# Side-chain requirements for an antibody Fv against a carrier domain

A serine at the start of a helix, flanked by aspartate and leucine, was the landmark of the site examined on the target, a carrier domain-containing protein. The binder was an antibody Fv, numbered here sequentially along each chain. All structures and outcomes were computed, and none rests on a measured affinity.

Target sequence: MDKAAFFAAIAEILEVDGSGLTGEENVRDIGNWDSLSVISFVAMVDSDLGRIVDGEKLKSAVTLNDLAAVAGL

Starting design: VH: EVQLVQSGAEVKKPGSSVKVSCKASGGALQFSVFSWVRQAPGQGLEWMGAIIIILDKANYAQKFQGRVTITADESTSTAYMELSSLRSEDTAVYYCARLPFLVDSNTYWGQGTLVTVSS VL: NFMLTQPHSVSESPGKTVTISCTRSSGSIGSNNVQWYQQRPGSAPTTVIYENNKRPSGVPDRFSGSIDSSSNSASLTISGLKTEDEADYYCQSLDLRIVYSIFGGGTKLTVL

Predicted complex (target, then binder):
């Protein structure tokens, strides 16, 4: 999964339009980054990328690029 | 097989606190929502609060806000519920419930812990 | 800030079908996942339906769940009733966005 596909997956979790995402965006400015979004993200990284999310890195993540780094991209 | 084993029954005086433990077997605790639910004698189920372990984020029913604290210790795979300023109406069976979110979204229940508050 | 209302009791004969309702007082029943729990006397609850209509492994397919937006309710349907189905049944609305939950008042099912 490249970064463009990853940003599209995040946009789908947030139920927003994913066009024009650069990775610099604050995830909370794009959509509702709530507990359900976090659960969906952790599940997506496990099922689609075969990786286990680090909770400390996840708690400190701000941007889409931060989330990509949490996913090991 | 997922199992939740809770700490034993307790008898408490009014004004004291109780801390109930819930030990999970068979998986990483951090990928779950843990809820605490109580049931007074002859009554229904009452949600008290929950924690998302991976975020260390808890939320509580308004009725218990300020009296309940829900925590977890990942190293021992154990969740905790502490209820303070106990009253006789807090006499109940206290259940932990685990909702895992990686594989199976089924809720699993502990055996229950009877807490009796009497003078 | 909503309530889930269940009938206090329902009864039906072995082999028949029963439906237990769970009506939401405000907001849409479909906004959150609905769970259903069975509790036999002296026992911890067990899950019979999760995510509105899914059965955990080991739960017979005669248990089914549904939601109905027009009546703003969820339903647990048990067909082919057996005497071991006699229990209390609770619905739960689970809001994972804010990590919050509400239970219905419970329904005592008697199998005569």

In the starting model, this serine, target Ser35, lay against heavy-chain Ile52 and hydrogen-bonded to heavy-chain Lys57. The heavy-chain loops covered target Val38, Ile39 and Val42, while light-chain CDR-L3 met target Asp34 and Leu36. Each variant was compared with the baseline, the best design up to that point.

## CDR-H2 and the target helices

When serine was introduced in place of heavy-chain Ile54, the predicted complex was far weaker. Isoleucine had rested on target Gly55, whereas the variant could not be placed reliably on the target. Glycine leaves a helix surface exposed, and a small polar serine was probably a poor cover for it.

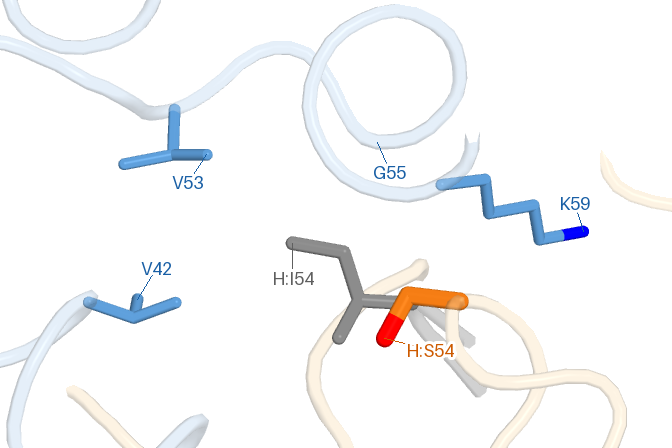
Serine in place of heavy-chain Ile54, with the old side chain gray, the new one orange, and target Val42, Val53, Gly55 and Lys59 blue. Dashes in these pictures mark polar contacts in a single prediction; the text counts only contacts that most of the models share.

Leucine in place of heavy-chain Ile52 produced much tighter predicted binding. It kept the contact with target Ser35 and reached Ile39, which light-chain Leu96 now also touched. Branching farther from the backbone apparently brought nonpolar bulk closer to the helix. This variant became the baseline.

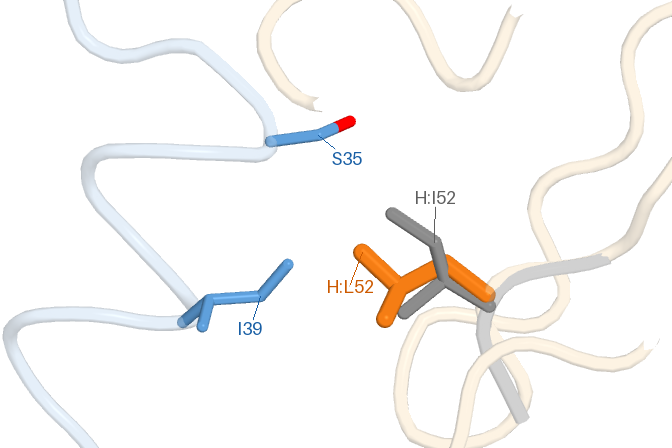
Leucine in place of heavy-chain Ile52, beside target Ser35 and Ile39.

## CDR-H3 and the CDR2 loops

The variant with proline in place of heavy-chain Phe101 was predicted to be strongly affinity-lowering. The ring had covered target Ile39 and Val42, but proline made no stable contact. Heavy-chain Leu102 lost target Val42 and Asp46, and heavy-chain Phe31 lost target Ile52. Target Lys59 gained a contact with heavy-chain Ile54 and a salt bridge with heavy-chain Glu74, suggesting a shifted interface that did not make up for the losses.

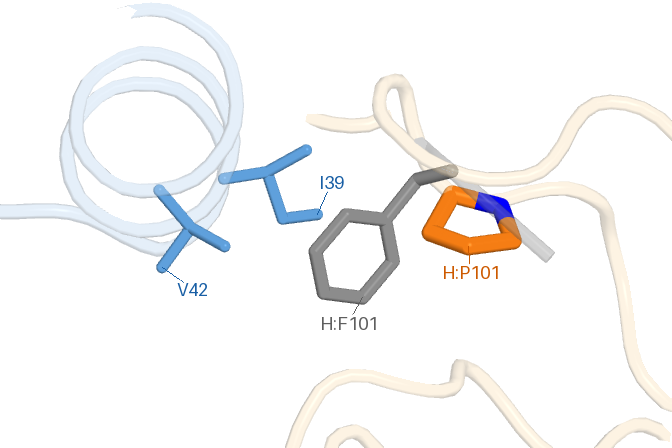
Proline in place of heavy-chain Phe101, beside target Ile39 and Val42.

For proline in place of heavy-chain Ser105, with aspartate in place of light-chain Asn53, modelling indicated severely impaired binding. Neither position, in CDR-H3 and CDR-L2 respectively, touched the target consistently before or after. The contacts did not explain the loss, and neither substitution could be singled out.

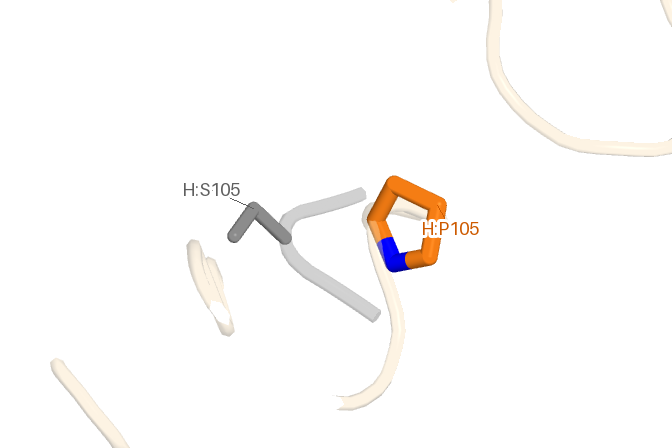
Proline in place of heavy-chain Ser105, with no target residue near enough to draw.

With leucine in place of heavy-chain Ile54, predicted affinity was lowered. Close contact with target Gly55 gave way to glancing contacts with Val38, Val42, Gly55, Leu58 and Lys59. Because the two side chains match in size and are both nonpolar, shape was the likely difference.

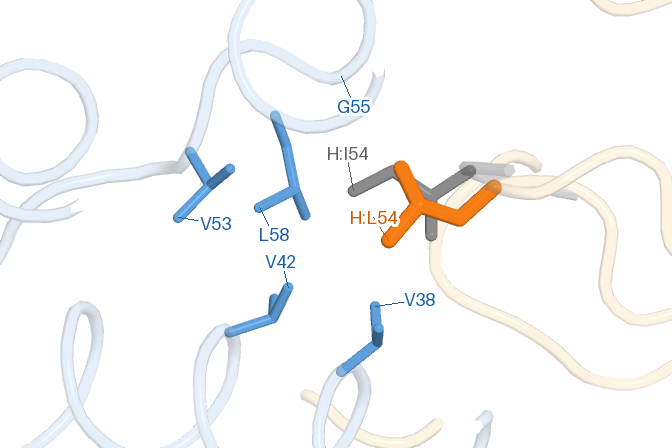
Leucine in place of heavy-chain Ile54, among target Val38, Val42, Val53, Gly55 and Leu58.

When lysine was introduced in place of heavy-chain Asp104, together with glycine in place of heavy-chain Asn106, the modelled complex was tighter. Neither CDR-H3 position held a lasting target contact in either form. Altered charge or loop flexibility may have contributed, but the contacts offered no explanation, and the gain belonged to the pair. Both were carried forward.

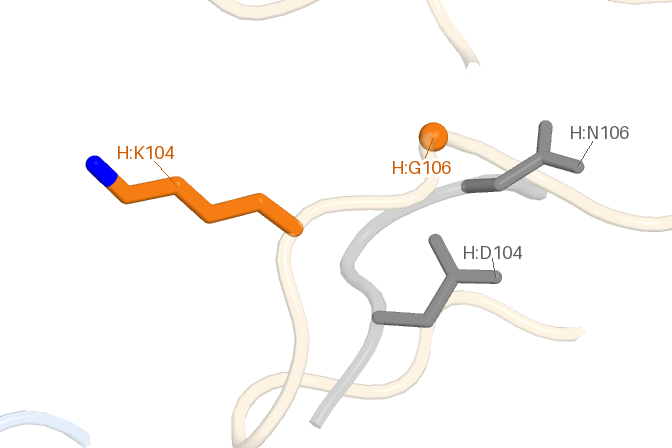
Lysine and glycine in place of heavy-chain Asp104 and Asn106, with no target residue near enough to draw.

## CDR-L3 and CDR-H2 across the site

Valine in place of heavy-chain Leu55, combined with aspartate in place of light-chain Arg97, produced far looser predicted binding. Valine retained the contact with target Val38. Arginine had lain against target Asp34 and Leu36 and, in this baseline, formed a salt bridge with Asp34. Aspartate set a like charge against Asp34 and gained a backbone hydrogen bond to target Ser35, while the backbone bond between light-chain Leu96 and target Leu36 disappeared. Repulsion was a plausible cause, although the valine's effect was not separated.

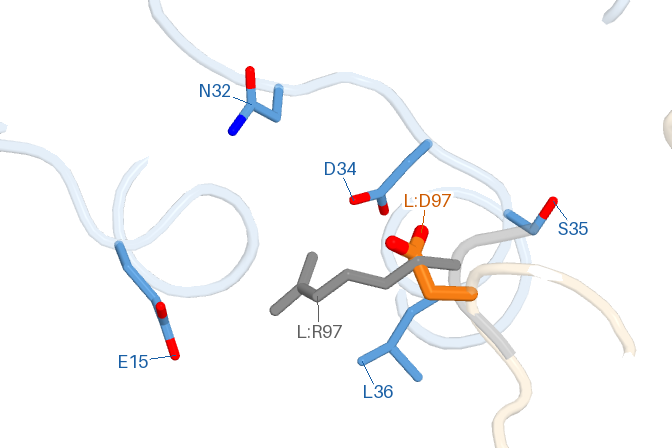
Aspartate in place of light-chain Arg97, near target Glu15, Asn32, Asp34, Ser35 and Leu36.

The variant with arginine in place of heavy-chain Ile54 and glutamate in place of light-chain Arg97 was computed to be sharply affinity-lowering. The original residues had engaged target Gly55, Asp34 and Leu36, but no dependable arrangement emerged for the variant. A bulky charge on a largely nonpolar surface, an acid near Asp34, or both could have been responsible.

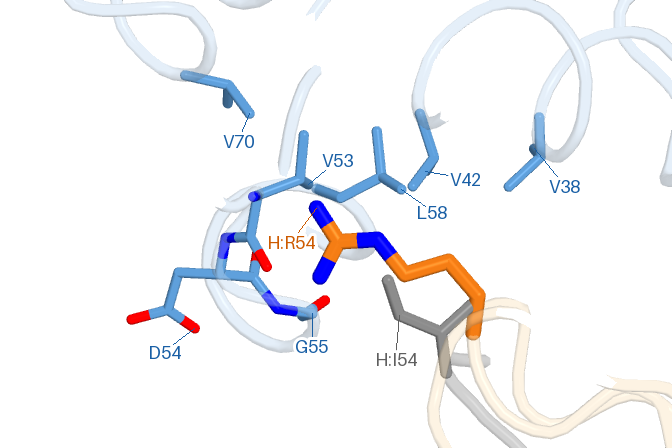
Arginine in place of heavy-chain Ile54, overlaid on the earlier design's pose, near target Val38, Val42, Gly55 and Leu58.

Leucine in place of heavy-chain Ile54, now modelled with the altered CDR-H3, again impaired predicted binding. It only grazed target Gly55 and the surrounding residues, where isoleucine had sat snugly on the glycine. The preference for isoleucine thus held in both backgrounds.

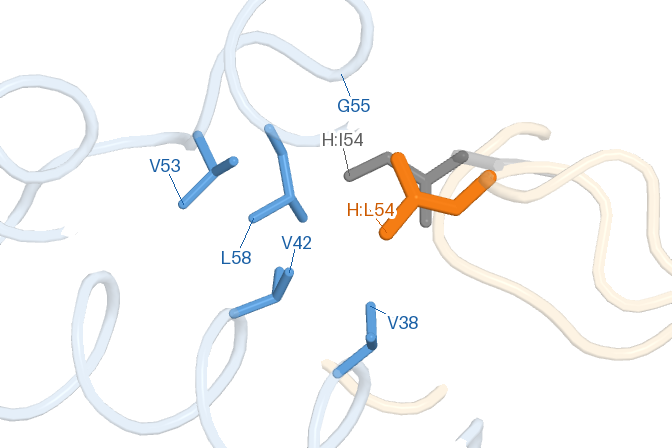
Leucine in place of heavy-chain Ile54, with target Val38, Val42, Val53, Gly55 and Leu58.

## Around target Val42 and Ser35

With proline in place of heavy-chain Phe31, in CDR-H1, expected affinity fell steeply. Phenylalanine had spanned target Val42 and Ile52, whereas proline reached only Val42. Light-chain Leu96 also lost its backbone hydrogen bond to target Leu36. Shorter reach and a constrained backbone may both have mattered.

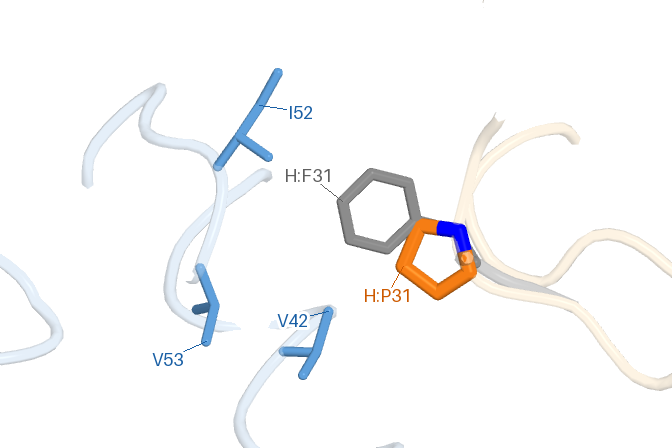
Proline in place of heavy-chain Phe31, beside target Val42, Ile52 and Val53.

When leucine was introduced in place of light-chain Val99, the predicted complex was tighter. Valine had scarcely reached target Ser35, and leucine settled against it, its extra carbon probably closing a small gap. This CDR-L3 substitution joined the baseline.

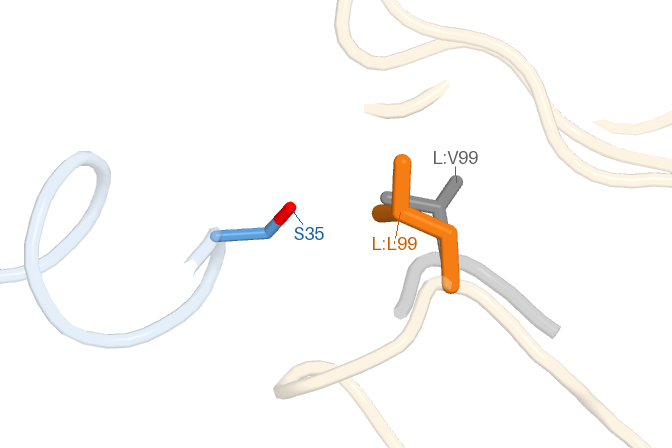
Leucine in place of light-chain Val99, beside target Ser35.

Isoleucine in place of heavy-chain Phe31 produced much looser computed binding. Like proline, it kept target Val42 but lost target Ile52, and a new contact between heavy-chain Ile54 and target Val53 did not compensate. Nonpolar character alone therefore seemed insufficient without the span of the ring.

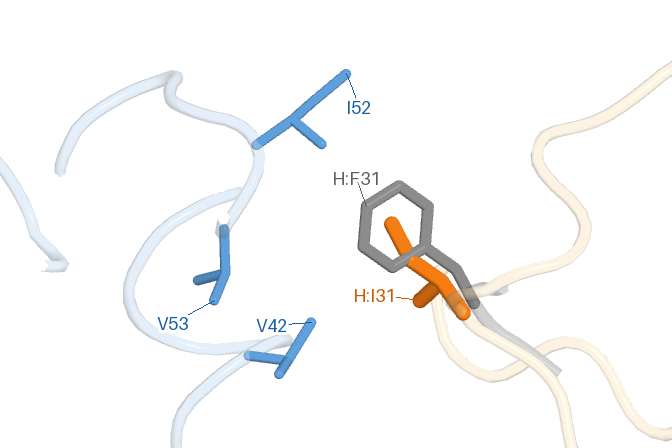
Isoleucine in place of heavy-chain Phe31, beside target Val42, Ile52 and Val53.

The variant with leucine in place of heavy-chain Phe101 was predicted to be affinity-lowering. Leucine held target Ile39 but not Val42. Heavy-chain Leu55 also lost target Leu58, and heavy-chain Leu102 lost target Ala43. An aliphatic side chain apparently did only part of the ring's work.

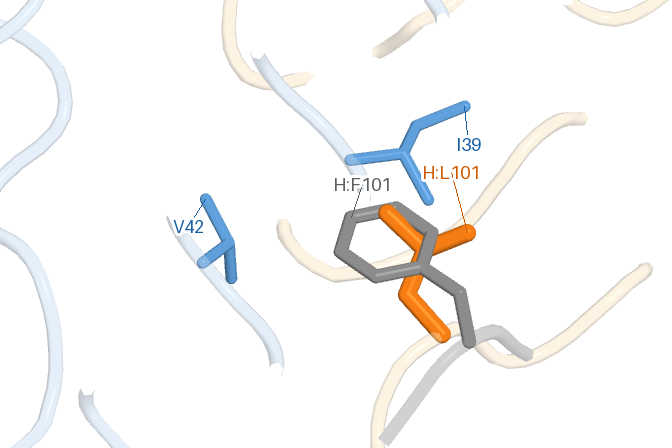
Leucine in place of heavy-chain Phe101, beside target Ile39 and Val42.

## The acidic edge and adjoining helix

For tyrosine in place of light-chain Arg97, modelling indicated impaired binding. Tyrosine still lay against target Asp34 and Leu36, but lacked the salt bridges that arginine made in this baseline with target Glu15 and Asp34. Heavy-chain Ile54 also lost target Leu58. With local packing preserved, the missing positive charge was the likeliest cause.

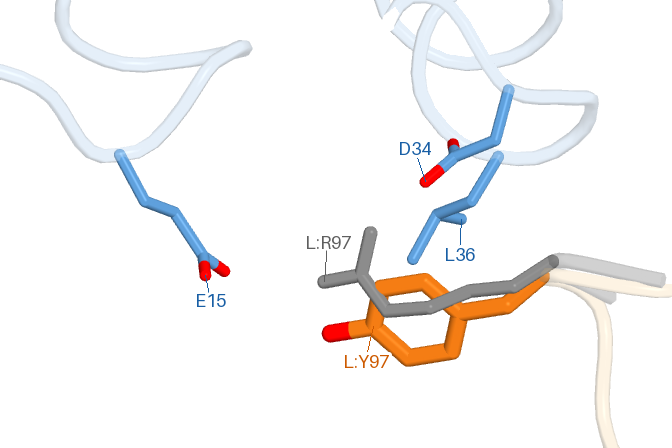
Tyrosine in place of light-chain Arg97, near target Glu15, Asp34 and Leu36.

With valine in place of heavy-chain Leu52, predicted affinity was greatly lowered. Leucine had contacted target Ser35, Val38 and Ile39, whereas valine merely brushed Ser35, and light-chain Leu99 lost its packing against that serine. Together with the isoleucine comparison, this suggested that a side chain branching close to the backbone fitted poorly here.

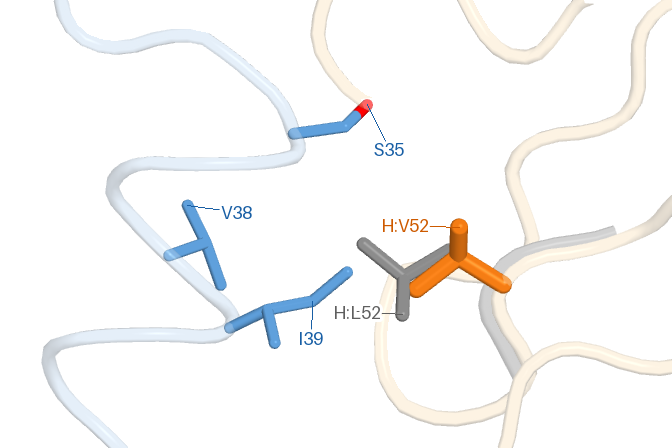
Valine in place of heavy-chain Leu52, beside target Ser35, Val38 and Ile39.

## The interface as a whole

The best design carried heavy-chain Leu52, Lys104 and Gly106 and light-chain Leu99. It was predicted to bind far better than the starting design, through a confidently modelled interface.

Final design: VH: EVQLVQSGAEVKKPGSSVKVSCKASGGALQFSVFSWVRQAPGQGLEWMGAILIILDKANYAQKFQGRVTITADESTSTAYMELSSLRSEDTAVYYCARLPFLVKSGTYWGQGTLVTVSS VL: NFMLTQPHSVSESPGKTVTISCTRSSGSIGSNNVQWYQQRPGSAPTTVIYENNKRPSGVPDRFSGSIDSSSNSASLTISGLKTEDEADYYCQSLDLRILYSIFGGGTKLTVL

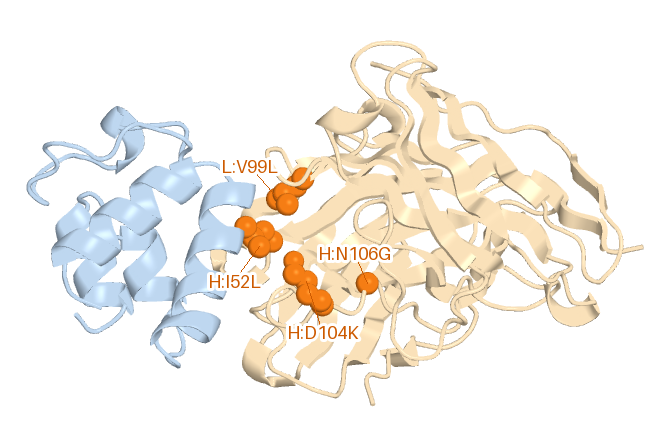
The final complex, with the target pale blue, the binder pale orange, and side chains differing from the start shown as orange spheres.

The predictions favored closely fitted nonpolar cover for the target helices. This meant phenylalanine at heavy-chain positions 31 and 101, both meeting target Val42, leucine at heavy-chain 52 against target Ser35, Val38 and Ile39, and isoleucine at heavy-chain 54 over target Gly55. They also favored leucine at light-chain 99 beside target Ser35, arginine at light-chain 97 facing target Glu15 and Asp34, and, for unresolved reasons, the heavy-chain Lys104 and Gly106 pair. Heavy-chain Leu55, Lys57 and Leu102 and light-chain Leu96 completed the interface but were not varied alone.

The predictions disfavored replacing either ring with proline or an aliphatic residue, shortening heavy-chain 52, making heavy-chain 54 small and polar, and removing the positive charge at the acidic edge. They also argued against treating leucine and isoleucine as interchangeable, since two nearby CDR-H2 positions preferred opposite isomers.